Mutating a nanobody against PqqD

The target is PqqD, a pyrroloquinoline quinone biosynthesis protein from Methylacidiphilum caldifontis: MDVEMVNRVEIPDWICYERIDNEIIMVDPTTWQYYKLDNYGAVLWEKLVALKGDVKALKNWVFEHFEADPQQMGKDIDLFIQRLVENGILVKPEVEKNPSFQG

The starting binder is a nanobody of 119 residues: QVQLQESGGGLVQSGGSLRLSCAASRNVPKLNDMGWYRQAPGNQRELVASIDDGGNTEYVDSVKGRFTISRDIAENTVYLQMNSLNPEDTAVYYCKGIKKYIGGEKIYWGKGTQVTVSS

Modelled complex:
Amino acid sequence: MDVEMVNRVEIPDWICYERIDNEIIMVDPTTWQYYKLDNYGAVLWEKLVALKGDVKALKNWVFEHFEADPQQMGKDIDLFIQRLVENGILVKPEVEKNPSFQG
Amino acid sequence: QVQLQESGGGLVQSGGSLRLSCAASRNVPKLNDMGWYRQAPGNQRELVASIDDGGNTEYVDSVKGRFTISRDIAENTVYLQMNSLNPEDTAVYYCKGIKKYIGGEKIYWGKGTQVTVSS
Repeated sequence: MDVEMVNRVEIPDWICYERIDNEIIMVDPTTWQYYKLDNYGAVLWEKLVALKGDVKALKNWVFEHFEADPQQMGKDIDLFIQRLVENGILVKPEVEKNPSFQG
Repeated sequence: QVQLQESGGGLVQSGGSLRLSCAASRNVPKLNDMGWYRQAPGNQRELVASIDDGGNTEYVDSVKGRFTISRDIAENTVYLQMNSLNPEDTAVYYCKGIKKYIGGEKIYWGKGTQVTVSS
């Protein structure tokens, strides 16, 4: 399975989520389907929100605060992000084209 | 858009049988766990039966020996064979599916199918 690396994501305003104990429950309001983030996923999510979607900063923060293999942690975070993007919870920012050149 | 579609509910006399089916839409990934829950008026939704990746099953005590859960992994579909039905089994039956990911899981619910058992 190819893991797509991204440096930034956007968090849609329409995502409804609530922390319950050490987990986060998220609801997709268009399908009423649920995501549940376990303790690990909840920590990543809240830090990502605090970092305003900066995935590179999230990886650096995790590496600095946890003792684990940085390469494996980076891959785990990429997978986490990719799954949330695939399910519409996170959105990759569009690359803004130069309007004067695109003319 | 409906991601899990239940079918097979209806009206049946006490002692009868029904077979419920729940198929996931094409855009739903292969689910790890699937199961059936039910909710009678005035009650909370309760587990009826579940089946995991390895085929391990779990049943609520009140249906053991009468209900059998099974799945078709290739078709992303779960079934509930309900035998020896009694009026206490009357409820809306909901399909549940779980796709597990690192850091969490996505939970899918169907819209439900009514099962009514007459005395």

The site combines a target strand (Gln33 to Leu37), the loop residue Asp38, and a helical surface that includes Tyr40, Asp76, Phe80, Arg83 and Asn87. The binder's CDR3 loop pairs backbone to backbone with the strand and reaches across to the helices. Numbering is sequential along each chain, with no antibody scheme; residues numbered below 100 here are the target's, and those above are the binder's.

All structures and effects on binding are a prediction model's presumably reasonable guesses, not measurements. Each mutant is made from, and compared with, the current lead, which at first is the starting binder.

Y101E replaces a tyrosine that lies against the target's Tyr35 and Arg83. The mutant ranks better and becomes the current lead. Glu101 leaves Tyr35, stays against Arg83 and forms a hydrogen bond with Asn87. A negative charge probably suits the neighbourhood of the positive arginine.

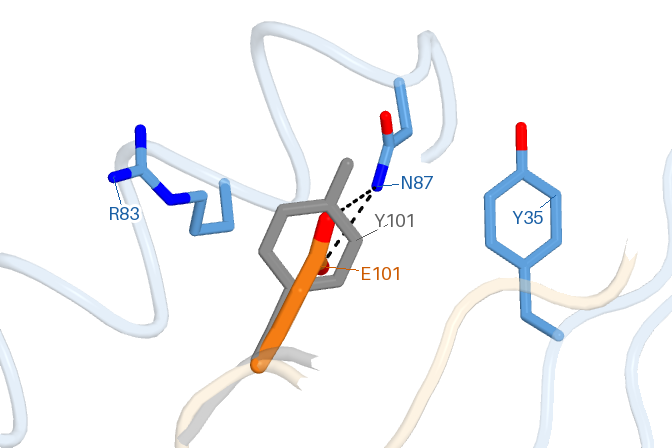
Y101E near target Tyr35, Arg83 and Asn87, with the old side chain gray, the new one orange and target residues blue. The close-ups each come from a single predicted structure, whose polar contacts are dashed; the text goes by what most predictions agree on, which may be fewer bonds.

E105A shortens a glutamate that meets the target's Lys36 through a backbone hydrogen bond, side-chain packing and a salt bridge. It ranks far worse, so Glu105 stays. Alanine keeps only the backbone bond, which suggests that the side chain and its charge pairing contribute much here.

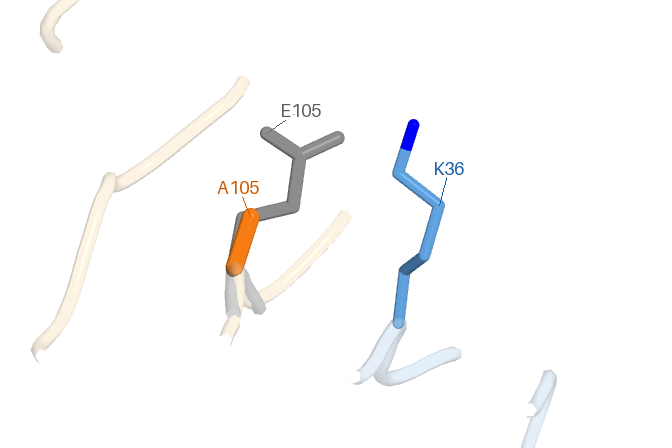
E105A beside target Lys36.

E101I puts isoleucine where the glutamate touches Arg83 and bonds to Asn87. The result ranks far worse and is dropped. The model cannot place this binder with confidence, so there are no contacts to read. A branched hydrocarbon is plausibly a poor partner for these polar target residues.

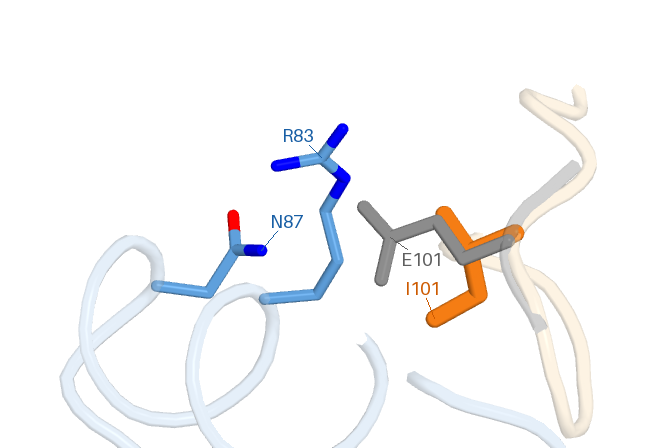
E101I with target Arg83 and Asn87.

G104Q adds a side chain to a glycine that only grazes the target's Lys36, Leu37 and Asp38. This mutant ranks better and takes over as the current lead. Gln104 rests on Phe80 and Leu84 and hydrogen-bonds to the backbone of Phe80, while the binder's Ile102 trades Phe80 for Tyr40. Glutamine seems to fill unused space and find a partner for its polar tip.

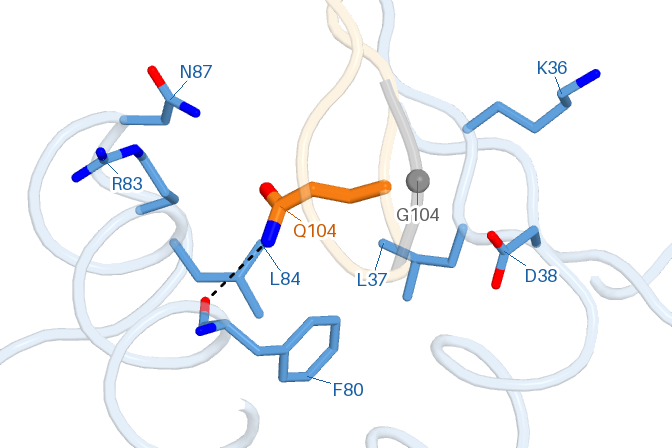
G104Q among target Lys36, Leu37, Asp38, Phe80, Arg83, Leu84 and Asn87.

Y108E changes a tyrosine that hardly reaches the target's Gln33. It ranks worse, and the tyrosine is kept. Glutamate makes the same marginal contact, so the interface offers no explanation.

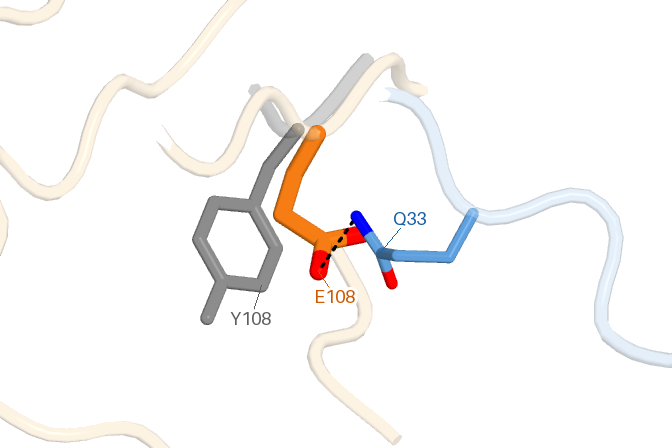
Y108E near target Gln33.

G103I replaces a glycine whose backbone hydrogen-bonds to that of the target's Asp38. The mutant ranks far worse and is set aside. No reliable binding arrangement emerges. One possibility is that isoleucine, which branches at the beta carbon right next to the backbone, hinders the shape the loop needs here.

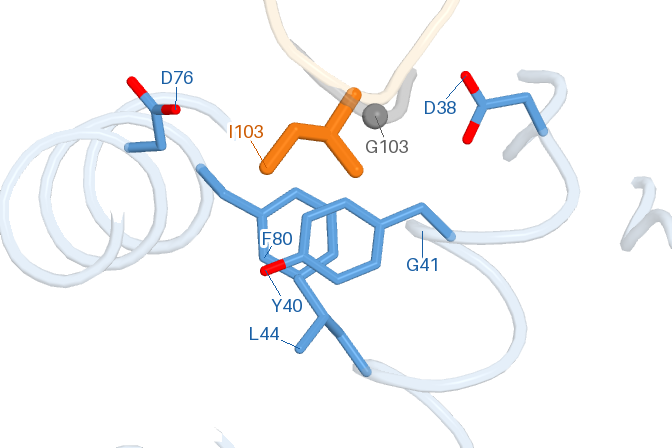
G103I with target Asp38, Tyr40, Gly41, Leu44, Asp76 and Phe80.

I102L swaps an isoleucine lying against the target's Tyr40 and Asp76 for its isomer. It ranks far worse, leaving Ile102 in place. Leucine keeps only Asp76. Since the two residues are equal in size and similarly hydrophobic, the position of the branch is the likely difference.

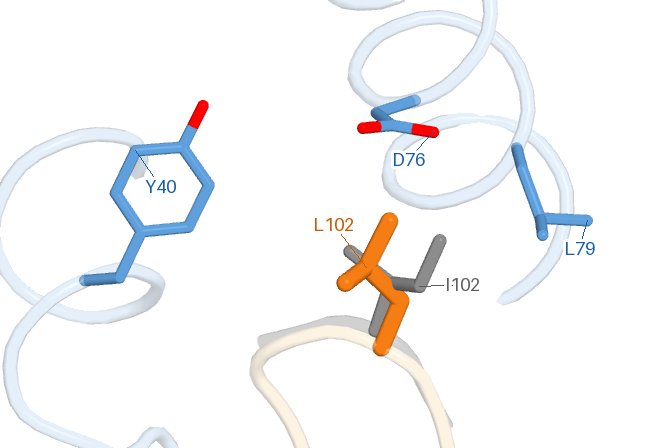
I102L beside target Tyr40, Asp76 and Leu79.

I107F enlarges an isoleucine that makes backbone hydrogen bonds to the target's Gln33 and Tyr34 and sits against Tyr34 and Tyr35. The mutant ranks worse and is not kept. Phe107 holds on to Tyr34 and touches Lys36, but loses Tyr35 and the bond to Gln33. The ring may disturb the pairing of the strands.

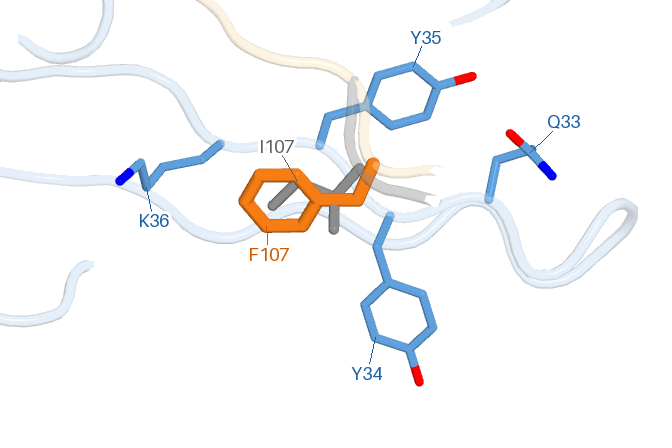
I107F along target Gln33, Tyr34, Tyr35 and Lys36.

K106L removes the charge from a lysine stretched over the target's Gln33 and Tyr35. This one ranks far worse, and Lys106 remains. Leucine touches Tyr35 and Asn87, while the binder's Tyr108 settles against Gln33. Leucine cannot offer the hydrogen bond that Lys106 makes to Asn87 in the starting model, so this spot may need a long side chain with a polar end.

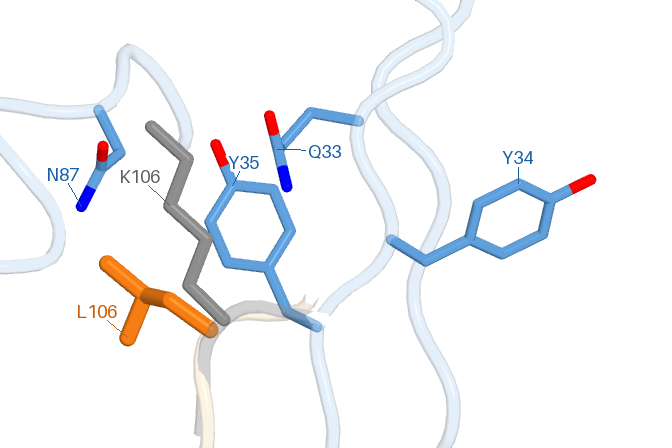
K106L with target Gln33, Tyr34, Tyr35 and Asn87.

I107V trims a carbon from the isoleucine that bonds to Gln33 and Tyr34 and lies against Tyr34 and Tyr35. It ranks worse, so the current lead is unchanged. Valine preserves the backbone bonds but no longer reaches Tyr35, and the reduced packing may account for the drop.

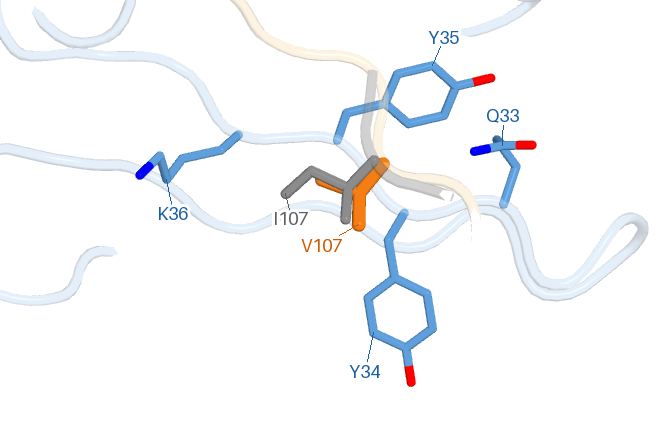
I107V along target Gln33, Tyr34, Tyr35 and Lys36.

G103F places a ring on the glycine that bonds to the backbone of Asp38. The mutant ranks better and is the new current lead. Phe103 keeps that bond and nestles against the target's Tyr40, Gly41, Leu44, Asp76 and Phe80. Elsewhere on the binder, Ile102 shifts from Tyr40 to Phe80, Gln104 gains Leu37, and Glu105 loses its packing on Lys36. The flat ring appears to fill a largely hydrophobic pocket, without isoleucine's branch beside the backbone.

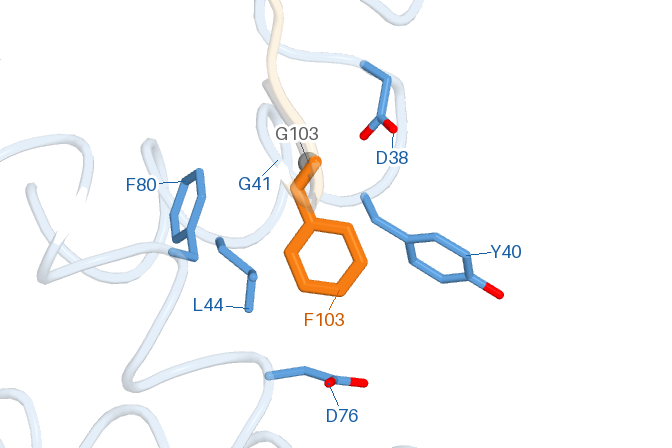
G103F among target Asp38, Tyr40, Gly41, Leu44, Asp76 and Phe80.

I102H introduces histidine where isoleucine now rests on the target's Asp76, Leu79 and Phe80. It ranks far worse and is discarded. His102 touches only Leu79. Glu105 regains its packing on Lys36, but Glu101 slips off Arg83 and Gln104 off Leu37 and Phe80. A polar ring here seems to unseat the neighbouring loop residues.

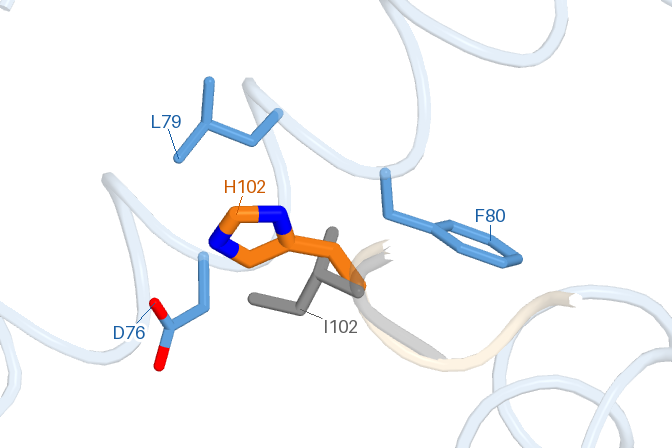
I102H beside target Asp76, Leu79 and Phe80.

Y108V puts a small hydrophobic residue in place of the tyrosine that brushes Gln33. The mutant ranks worse, and Tyr108 is retained. Valine is equally distant from the target, but the binder's Lys106 loses its hydrogen bond to Asn87. The tyrosine may support the loop's shape, though its own contacts cannot show that.

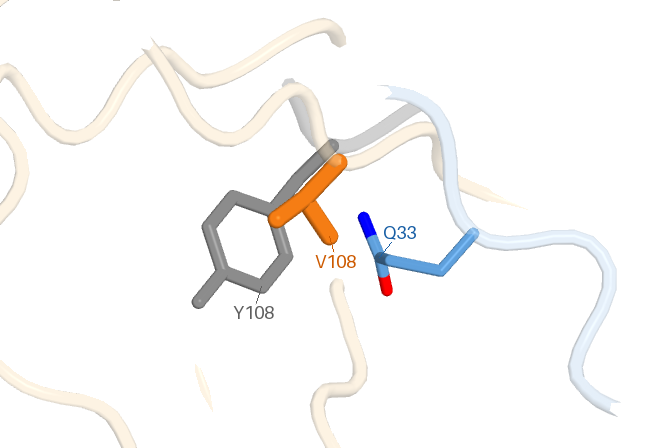
Y108V near target Gln33.

F103L exchanges the ring that contacts Tyr40, Gly41, Leu44, Asp76 and Phe80 for an aliphatic side chain. It ranks worse and goes no further. Leu103 keeps the backbone bond and touches Asp38, Tyr40 and Phe80, but misses Gly41, Leu44 and Asp76. Hydrophobicity alone apparently does not replace the ring's shape.

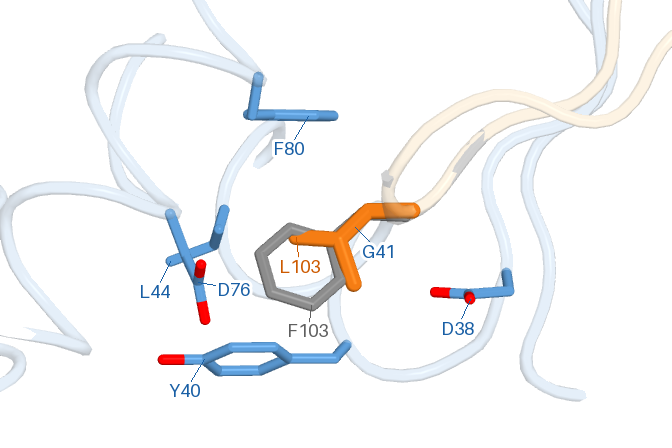
F103L with target Asp38, Tyr40, Gly41, Leu44, Asp76 and Phe80.

F103H offers the same pocket, between Tyr40 and Phe80, a smaller and more polar ring than phenylalanine's. The ranking is about the same, and the current lead keeps Phe103. His103 touches the same residues as leucine did and adds a hydrogen bond to Asp38, while Gln104 loses Leu37. The aromatic shape and the extra bond may offset the shallower fit.

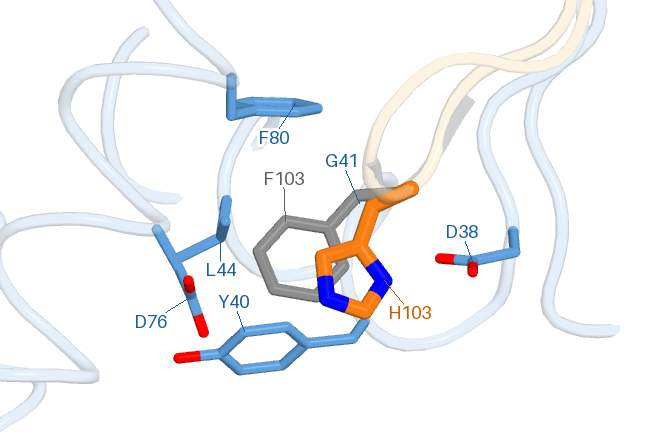
F103H with target Asp38, Tyr40, Gly41, Leu44, Asp76 and Phe80.

I107D puts a negative charge in place of the isoleucine that bonds to Gln33 and Tyr34 and, in the current lead, packs only against Tyr34. The mutant ranks far worse and is not adopted. Asp107 stays with Tyr34 but loses the bond to Gln33. Aspartate favors strand conformations much less than isoleucine does, and probably makes a poor neighbour for the aromatic ring.

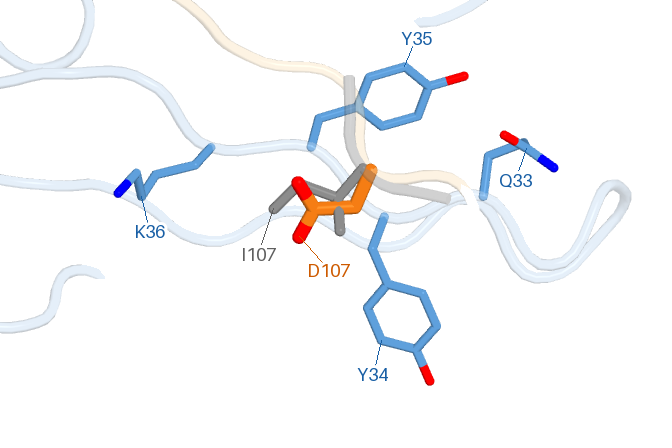
I107D along target Gln33, Tyr34, Tyr35 and Lys36.

I102V shortens the isoleucine lying on Asp76, Leu79 and Phe80. It ranks about level with the current lead, which keeps Ile102. Valine retains Asp76 and Leu79 but not Phe80, and Glu105 packs against Lys36 again. Valine shares isoleucine's beta branch, unlike leucine and histidine, so branching seems to matter more than reach here.

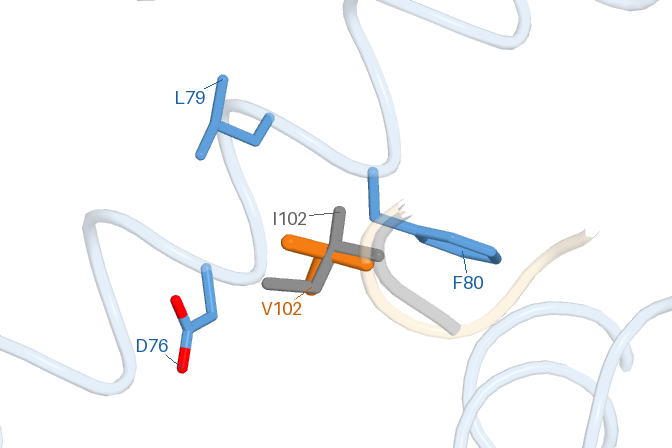
I102V beside target Asp76, Leu79 and Phe80.

F103Q places a flexible, polar side chain where the ring spans the pocket from Tyr40 to Phe80. This mutant ranks far worse, and Phe103 stays. Gln103 keeps the backbone bond and touches Asp38, Tyr40 and Phe80, but lacks histidine's added hydrogen bond. Gln104 comes away from Leu37 and Phe80, although Glu105 recovers its packing on Lys36. The pocket likely fits poorly with a residue that is neither aromatic nor hydrophobic.

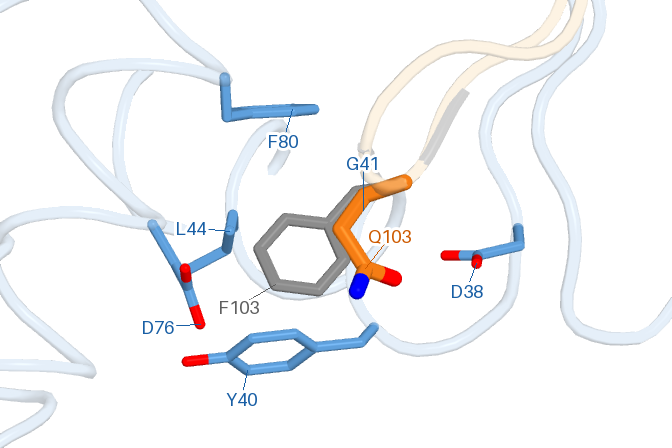
F103Q with target Asp38, Tyr40, Gly41, Leu44, Asp76 and Phe80.

E101N substitutes a shorter, neutral amide for the glutamate resting on Arg83. It ranks worse, so Glu101 is kept. Asn101 touches Arg83 and even hydrogen-bonds to it, but Gln104 loses its packing on Leu37 and Phe80. A hydrogen bond alone seems not to replace glutamate's charge and length.

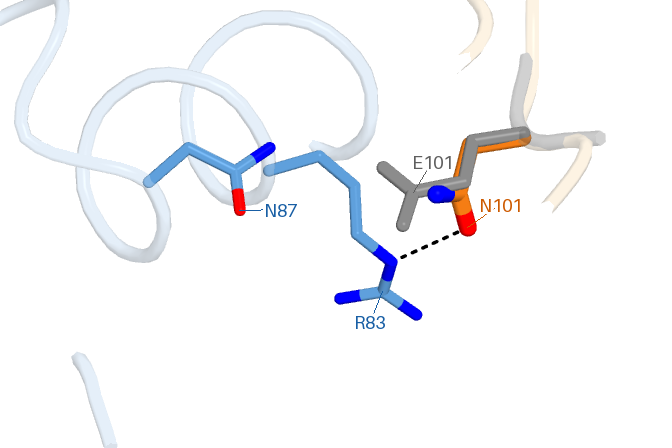
E101N with target Arg83 and Asn87.

The best design overall is Y101E+G103F+G104Q, which ranks far better than the start and has a moderately confident predicted interface: QVQLQESGGGLVQSGGSLRLSCAASRNVPKLNDMGWYRQAPGNQRELVASIDDGGNTEYVDSVKGRFTISRDIAENTVYLQMNSLNPEDTAVYYCKGIKKEIFQEKIYWGKGTQVTVSS

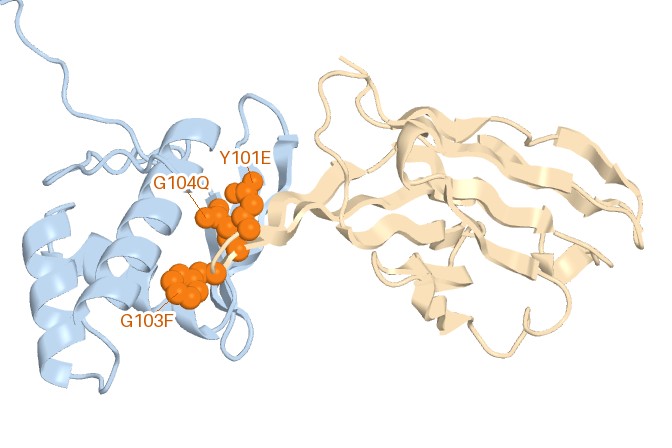
The final complex, with the target pale blue, the binder pale orange and the side chains that differ from the start as orange spheres.

The predictions favor a binder whose residues 101 to 107 carry the interface, pairing with the target's strand on one side and packing against its helices on the other. Along the strand, they favor glutamate at 105 for the salt bridge to Lys36, lysine at 106 across Gln33 and Tyr35, and isoleucine at 107 against Tyr34. On the helical side, they favor glutamate at 101 near Arg83, isoleucine or valine at 102 against Asp76 and Leu79, phenylalanine or histidine at 103 between Tyr40 and Phe80, and glutamine at 104 reaching Phe80 and Leu84.

They argue against removing the charges at 101, 105 or 106, against leucine or histidine at 102, and against isoleucine, glutamine or, less strongly, leucine at 103. At 107, aspartate costs most, but valine and phenylalanine also rank worse. Tyr108 is favored over both replacements tried, even though it scarcely meets the target.